# A nanobody against the loops and helices of ThiD

The surface this nanobody covers is a group of lysine-rich loops, with exposed backbone and nonpolar patches, bordered by helices. It belongs to hydroxymethylpyrimidine/phosphomethylpyrimidine kinase (ThiD) from Aquifex aeolicus. All structures here are models, and the effects on binding are estimates that no experiment has tested.

Target sequence: MIALSIAGFDNSGGAGTLADIRTFKHFGIYGVAVITALAVQNTQKVYEVFPIPPDVVKEELKAIFEDFPIKGVKIGMLANKEIAEVVYETLKSKKTNFIVLDPVFRSKSGRELLSEEGVEFLKSEFIKIVDLITPNVPEAEILCGEEIKSLEDVKNCAQKIYSLGAKSVLIKGGHLKGNYAIDILYDGKSFYEFKAPKIAGKTPRGTGCVYSSAILANYLRHKDLIKAIKTAKDFITEAIKNSKKLGKGYEIMDF

Starting nanobody: EVQLVESGGRLVRTGGSLRLSCAASGFTFSDYAMGWFRQAPGKEREVVAAIYRSGGSTWHADFVKGRFTISRDNAKNTVYLQMNSLKPEDTAVYYCAADYSGYLFDYWGQGTQVTVSS

In silico complex, binder last:
């Protein structure tokens, strides 16, 4: 079973393609990668991000797909519209089992990770090939074009994102209830909740990357989206609890 | 540098009222859900109230329901806790916390002491 990570390269190992591959390996999935950007960073700071030339991204994709039987794809940071277009054109012609998009628009610190033009292309075209999109609340608001002020708003937003073309929508942190992390899935028919405790005292980088990669890995193992999300939710909760300060800055999930 | 700074904690009598403030800087406040926690001596920190990033719906723990109200002002980068009908059991250090991802609280304040006397 082989999965492809299409994401930025975080040279600290906390997020991006390195975190995706580590997550796939943890669940017994052989991971391959196509990098979309080089990030010069450590656990304290992102110094610079260099998008990979779109033609190079295209050649990376070609080399991987001509050799490996890719069963699933996890997509993270795309950097710009040109890279998003190359990824979209390649994937729409391929038969894979499952495509997960983590719609990474901005970093936790506010850095732009996909241009405005890239966001519009994602909403209008790219989303149509996606089997599961996994926005947090701010990302969901960008996708659906409306503010989220209640659980009812979360559900309405999930349905609007579904209408853009995604086969299923998982809004992370969508239900405000005490110190629980509650995610809302809309699969086109029903709404589901996935609940775990929020973790205090740890702030590891890469939670979105690890969660989306764990969902893909477990979907490929079980062929059951509900079970895959539940397993991945429990996994990310434990990974956060067990994260370590390996450098001078934020924790890293070491699994 | 990220900072969450609580203020307004003081000594009040049973039945009194108090308003706590938490001023945020160093991050995009309007992207974060906010919560208030409290910790009494020798006890674990417990969640008191929470609010969505844009305002709107709130959540309050049963032990403060009807007495405390969380609110926020995104223009001022501030979250509030209005505390009414205070009881000696409300004596604690009160902390604000910020949540971006929905999985964990990313940032915490240093706390402000509330003491409720008989």

Numbering is sequential along each chain, with no antibody scheme. Each step mutates the best design so far, called the parent.

## CDR2 and the loops beneath it

Step 1, S57→R, gives a poorer predicted binder. In the starting CDR2, S57 hydrogen bonds to the backbone of target K149. Arginine only grazes target K149, S150 and L176, and binder S54 loses its bond to the backbone of target I148. A long cation probably fits badly beside this lysine.

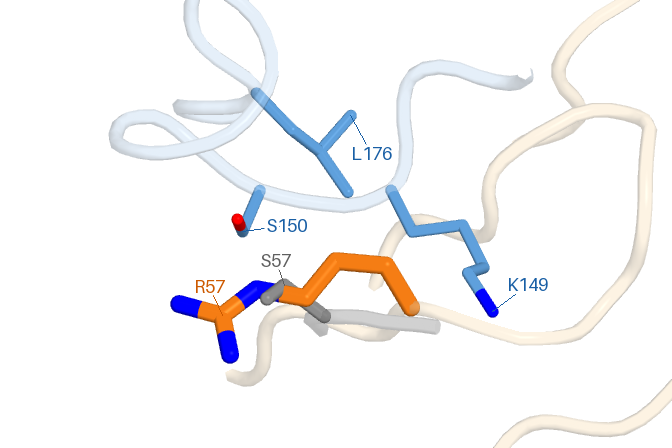
S57→R near target K149, S150 and L176, with the old side chain gray, the new one orange and target residues blue. Here and below, any dashes link polar atoms that lie close in one sampled model; the text follows the consensus of the predictions, so the two can differ.

Step 2 tries A50→Y, and by the model the nanobody is less likely to bind. The small alanine rests against target L176, whereas the tyrosine variant has no reliable placement on the target. The ring may be too bulky, though there are no contacts to confirm that.

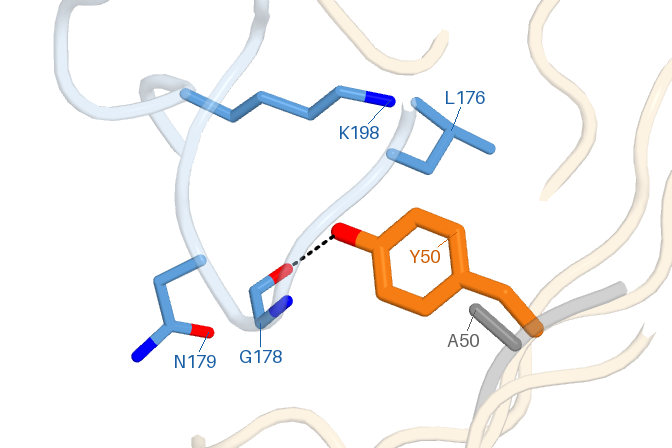
A50→Y with target L176, G178, N179 and K198.

Step 3 combines F27→S + A50→L + A98→R and is predicted to destabilize the complex. Of the three original residues, only A50 has a steady target contact. The model again settles on no convincing arrangement, so the blame cannot be assigned.

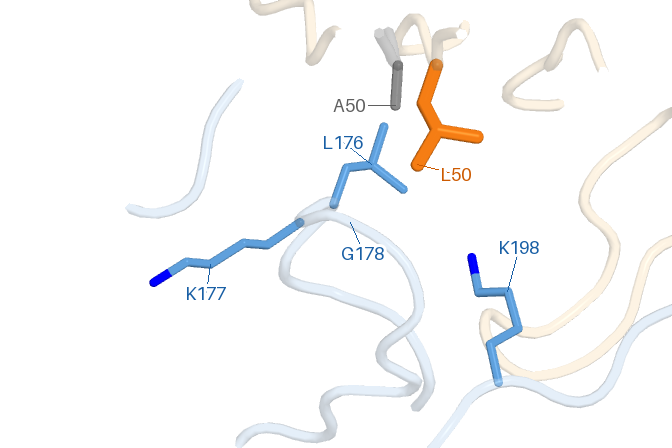
A50→L with target L176, K177, G178 and K198.

With A50→E in step 4, the modelled interface deteriorates. How this variant sits is also uncertain, but a carboxylate against nonpolar target L176 would plausibly be costly, even with lysines nearby. The starting design remains the parent.

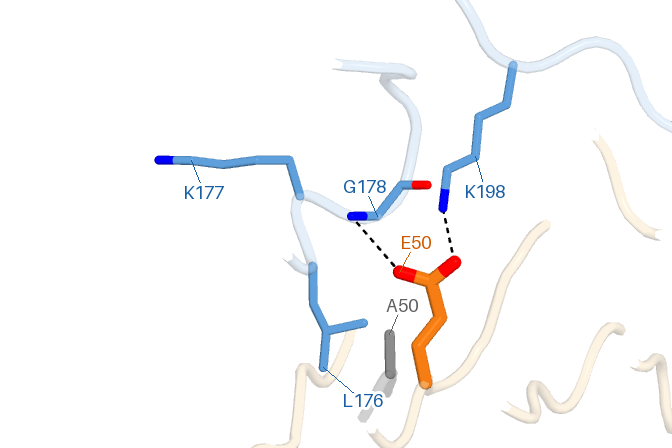
A50→E beside target L176, K177, G178 and K198.

Step 5 makes F27→S + T28→R + A50→L + S57→D + S101→E, giving a far better predicted binder that becomes the parent. L50 reaches target K177 as well as L176. D57 keeps the main-chain bond to target K149 and adds packing on S150, while E101 lies against target K108. S27 has no steady contact, and R28 sits near the like charge of target R106, which loses its salt bridge to binder D31.

Added nonpolar contact and acidic groups facing a basic surface could explain the gain, but no mutation is isolated. Since S27 and L50 are accommodated here, A98→R becomes the main suspect in step 3.

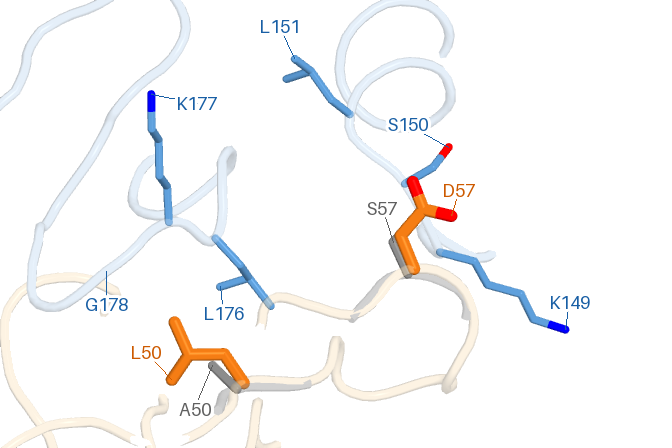
S57→D and A50→L with target K149, S150, L151, L176, K177 and G178.

In step 6, D31→E + D57→S is predicted to destabilize the complex greatly, and the parent stays. Either acid at binder position 31 merely brushes target P138. Serine at 57 loses both the backbone bond to target K149 and the packing on S150, and binder S54 comes away from target E147. These losses point to position 57, although E31 may contribute.

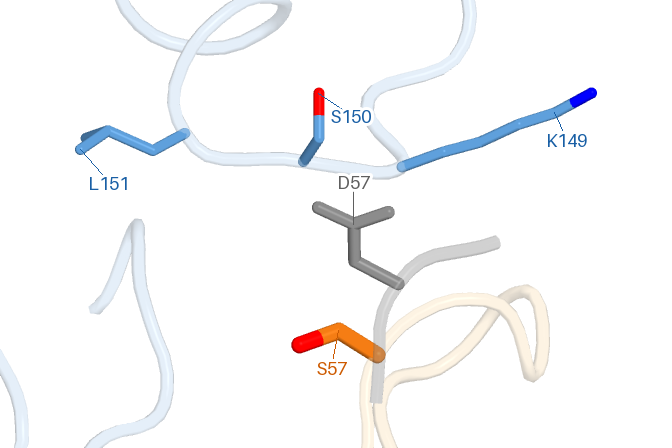
D57→S next to target K149, S150 and L151.

## CDR3 around target K198 and I240

Step 7, G102→A + L104→F, makes binding less likely by the model and is dropped. Binder L104 touches target T203 and I240, and phenylalanine adds P204 and T207. A102 gains a backbone hydrogen bond to target K198, which glycine only skims. In CDR2, however, Y52 loses packing on target I148 and R53 on target E141. Replacing a flexible glycine may shift how the whole nanobody sits.

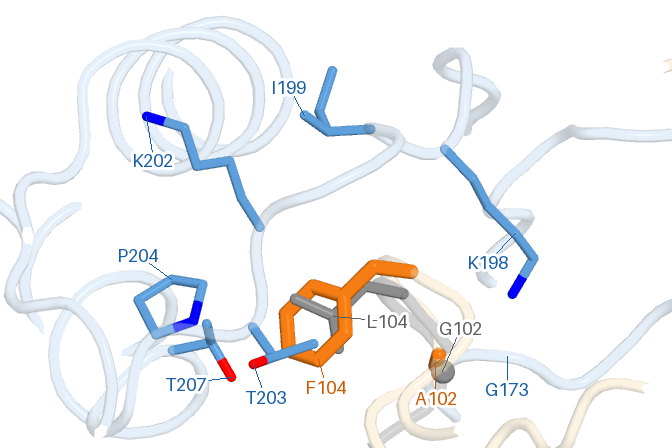
L104→F and G102→A with target G173, K198, T203, P204 and T207.

Step 8 pairs D99→E + L104→F, and the modelled interface improves, so both carry forward. F104 again spreads across target T203, P204, T207 and I240, and E99 keeps aspartate's salt bridge to target K198. Binder Y103 loses its contact with target K172. The broader ring seems to suit this largely nonpolar patch, which would implicate A102 in step 7, but F104 is not tested alone.

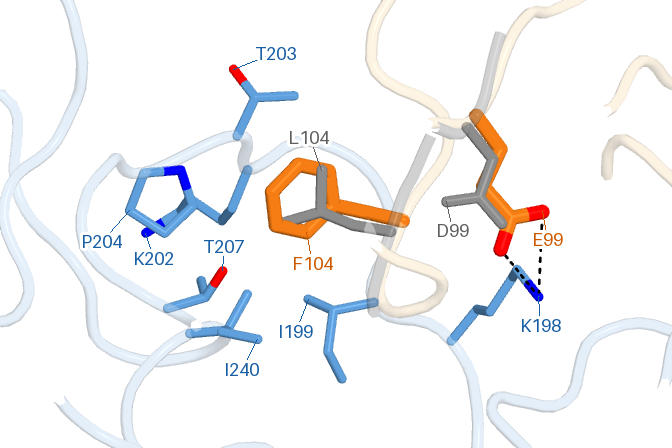
L104→F and D99→E with target K198, T203, P204, T207 and I240.

## Exposed target backbone and the K198 salt bridge

Step 9, D57→E + E101→Q, leaves predicted binding about the same, and neither is kept. E57 retains aspartate's contacts and also bonds to the backbone of target L151. Q101 hydrogen bonds to target N136, which E101 hardly reaches in this parent. Meanwhile binder Y103 loses a backbone bond to target I199, so gains and losses may cancel.

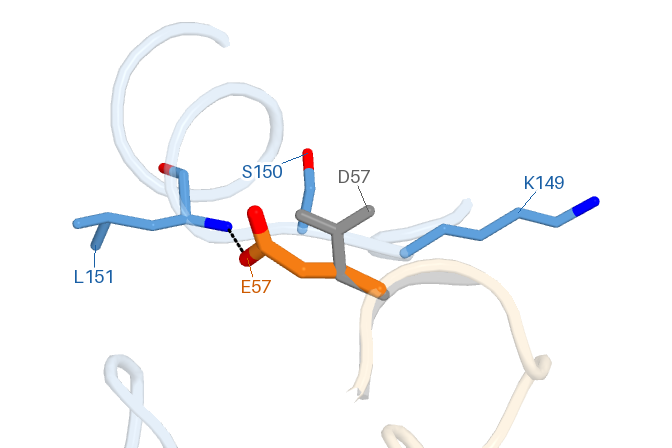
D57→E alongside target K149, S150 and L151.

After S54→T + D57→E in step 10, the nanobody is about as likely to bind, by the model, and the parent stands. Threonine keeps serine's packing on target E147 and K149 and adds a bond to the I148 backbone. E57 again bonds to the backbone of target L151, but binder Y52 loses its own bond there. A new hydrogen bond may bring little when it replaces an existing one.

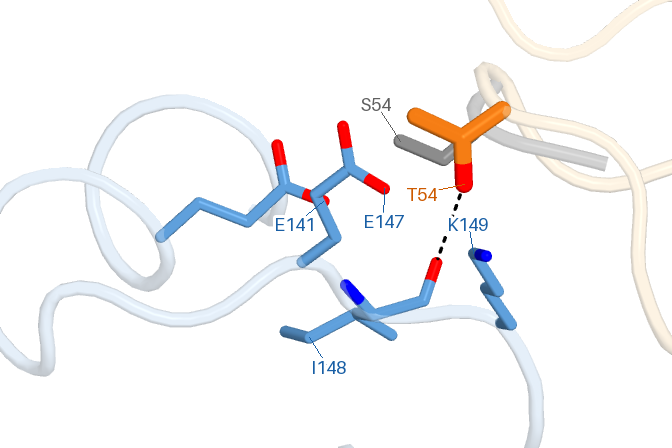
S54→T among target E141, E147, I148 and K149.

Step 11 introduces A33→R + E99→D, a far poorer predicted binder that is discarded. Binder A33, in CDR1, rests on target L176. Arginine keeps that contact and bonds to the backbone of target G173, but framework V47 loses its contacts with target G178 and N179. D99 preserves the bridge to target K198. The likeliest reading is that bulky arginine disturbs the fit against this loop.

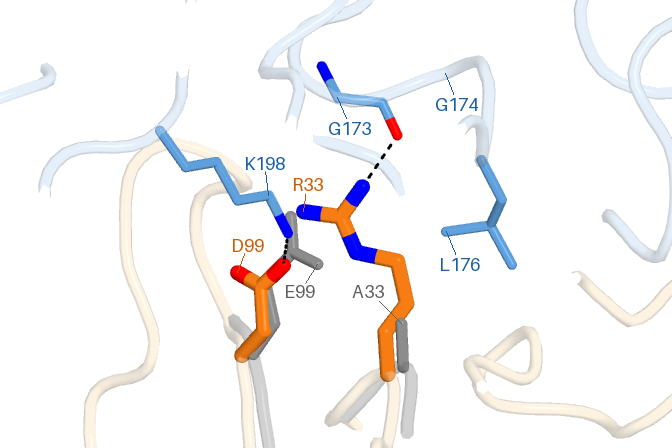
A33→R and E99→D with target G173, G174, L176 and K198.

Step 12, D57→E + E99→D, has no appreciable effect on the predicted stability of the complex, so the parent is unchanged. E57 once more adds its bond to the backbone of target L151, and D99 still pairs with target K198. Either acid appears acceptable at both positions, which strengthens the case against R33 in step 11 and for F104 in step 8.

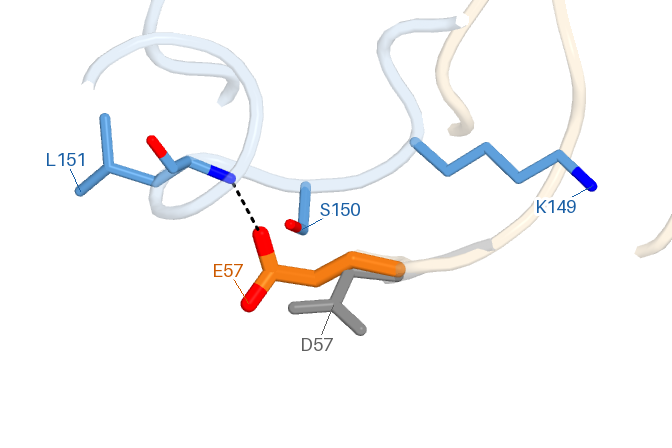
D57→E facing target K149, S150 and L151.

## The target helices facing CDR3 and CDR2

Step 13 applies R28→T + E99→D + Y103→F and is predicted to stabilize the complex, making this the new parent. T28 lightly touches target K108 and removes the positive charge near target R106. D99 holds the bridge to target K198. F103 keeps tyrosine's packing on target T207, Y211, I236 and I240 and regains K172, though the backbone bond to I199 is gone. Less repulsion, or a ring without a hydroxyl in a mostly nonpolar pocket, could each account for the gain.

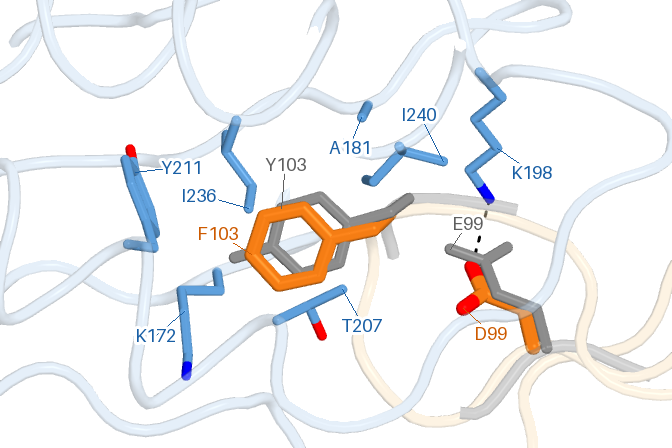
Y103→F and E99→D with target K172, K198, T207, Y211, I236 and I240.

S54→Y, in step 14, yields neither a better nor a poorer predicted binder and is not kept. Like serine in this parent, tyrosine hydrogen bonds to target E141 and lies against E147 and K149. It adds packing on E141, but binder Y52 and R53 lose contact with target I148 and P138, respectively. The position seems to have room for a ring without rewarding it.

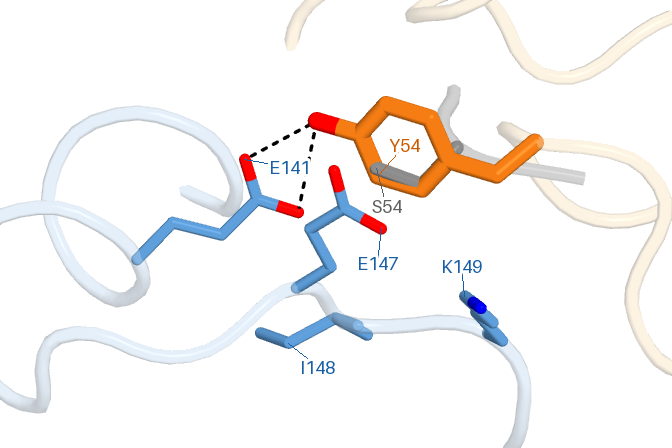
S54→Y near target E141, E147, I148 and K149.

## The interface as a whole

The best design comes from step 13 and is a far better predicted binder than the start. Its net mutations are F27→S + A50→L + S57→D + S101→E + Y103→F + L104→F.

Final nanobody: EVQLVESGGRLVRTGGSLRLSCAASGSTFSDYAMGWFRQAPGKEREVVALIYRSGGDTWHADFVKGRFTISRDNAKNTVYLQMNSLKPEDTAVYYCAADYEGFFFDYWGQGTQVTVSS

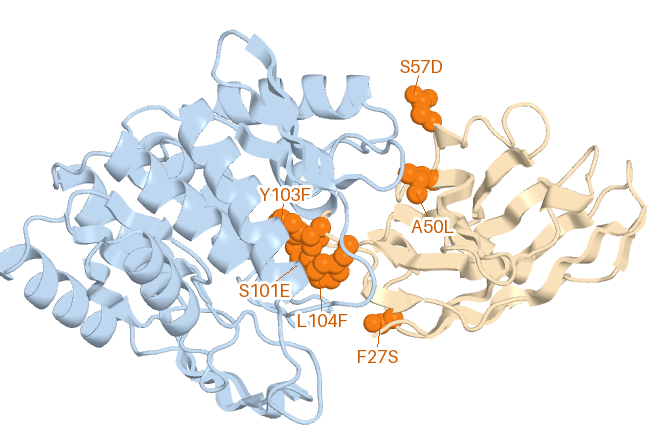
The final complex, with the target pale blue, the binder pale orange and side chains that differ from the start as orange spheres.

In CDR3, the predictions favor phenylalanines at 103 and 104 against the patch around target T207 and I240, with either acid at 99 for target K198. In CDR2 they favor an acid at 57 beside target K149 and S150, and accommodate leucine at 50 over target L176. Binder position 54 accepts serine, threonine or tyrosine.

Several unmutated binder residues also carry the modelled interface. Y52 bonds to target backbone, R53 pairs with target E141, D106 pairs with target K108, and V47 and W59 cover the loop around target G178.

The predictions disfavor tyrosine or glutamate at binder position 50 and arginine at 57. With less certainty, because those mutations come in combinations, they also argue against arginine at 33 or 98 and alanine at 102. Overall they favor acids near the target's lysines and well-fitting nonpolar side chains on its hydrophobic patches.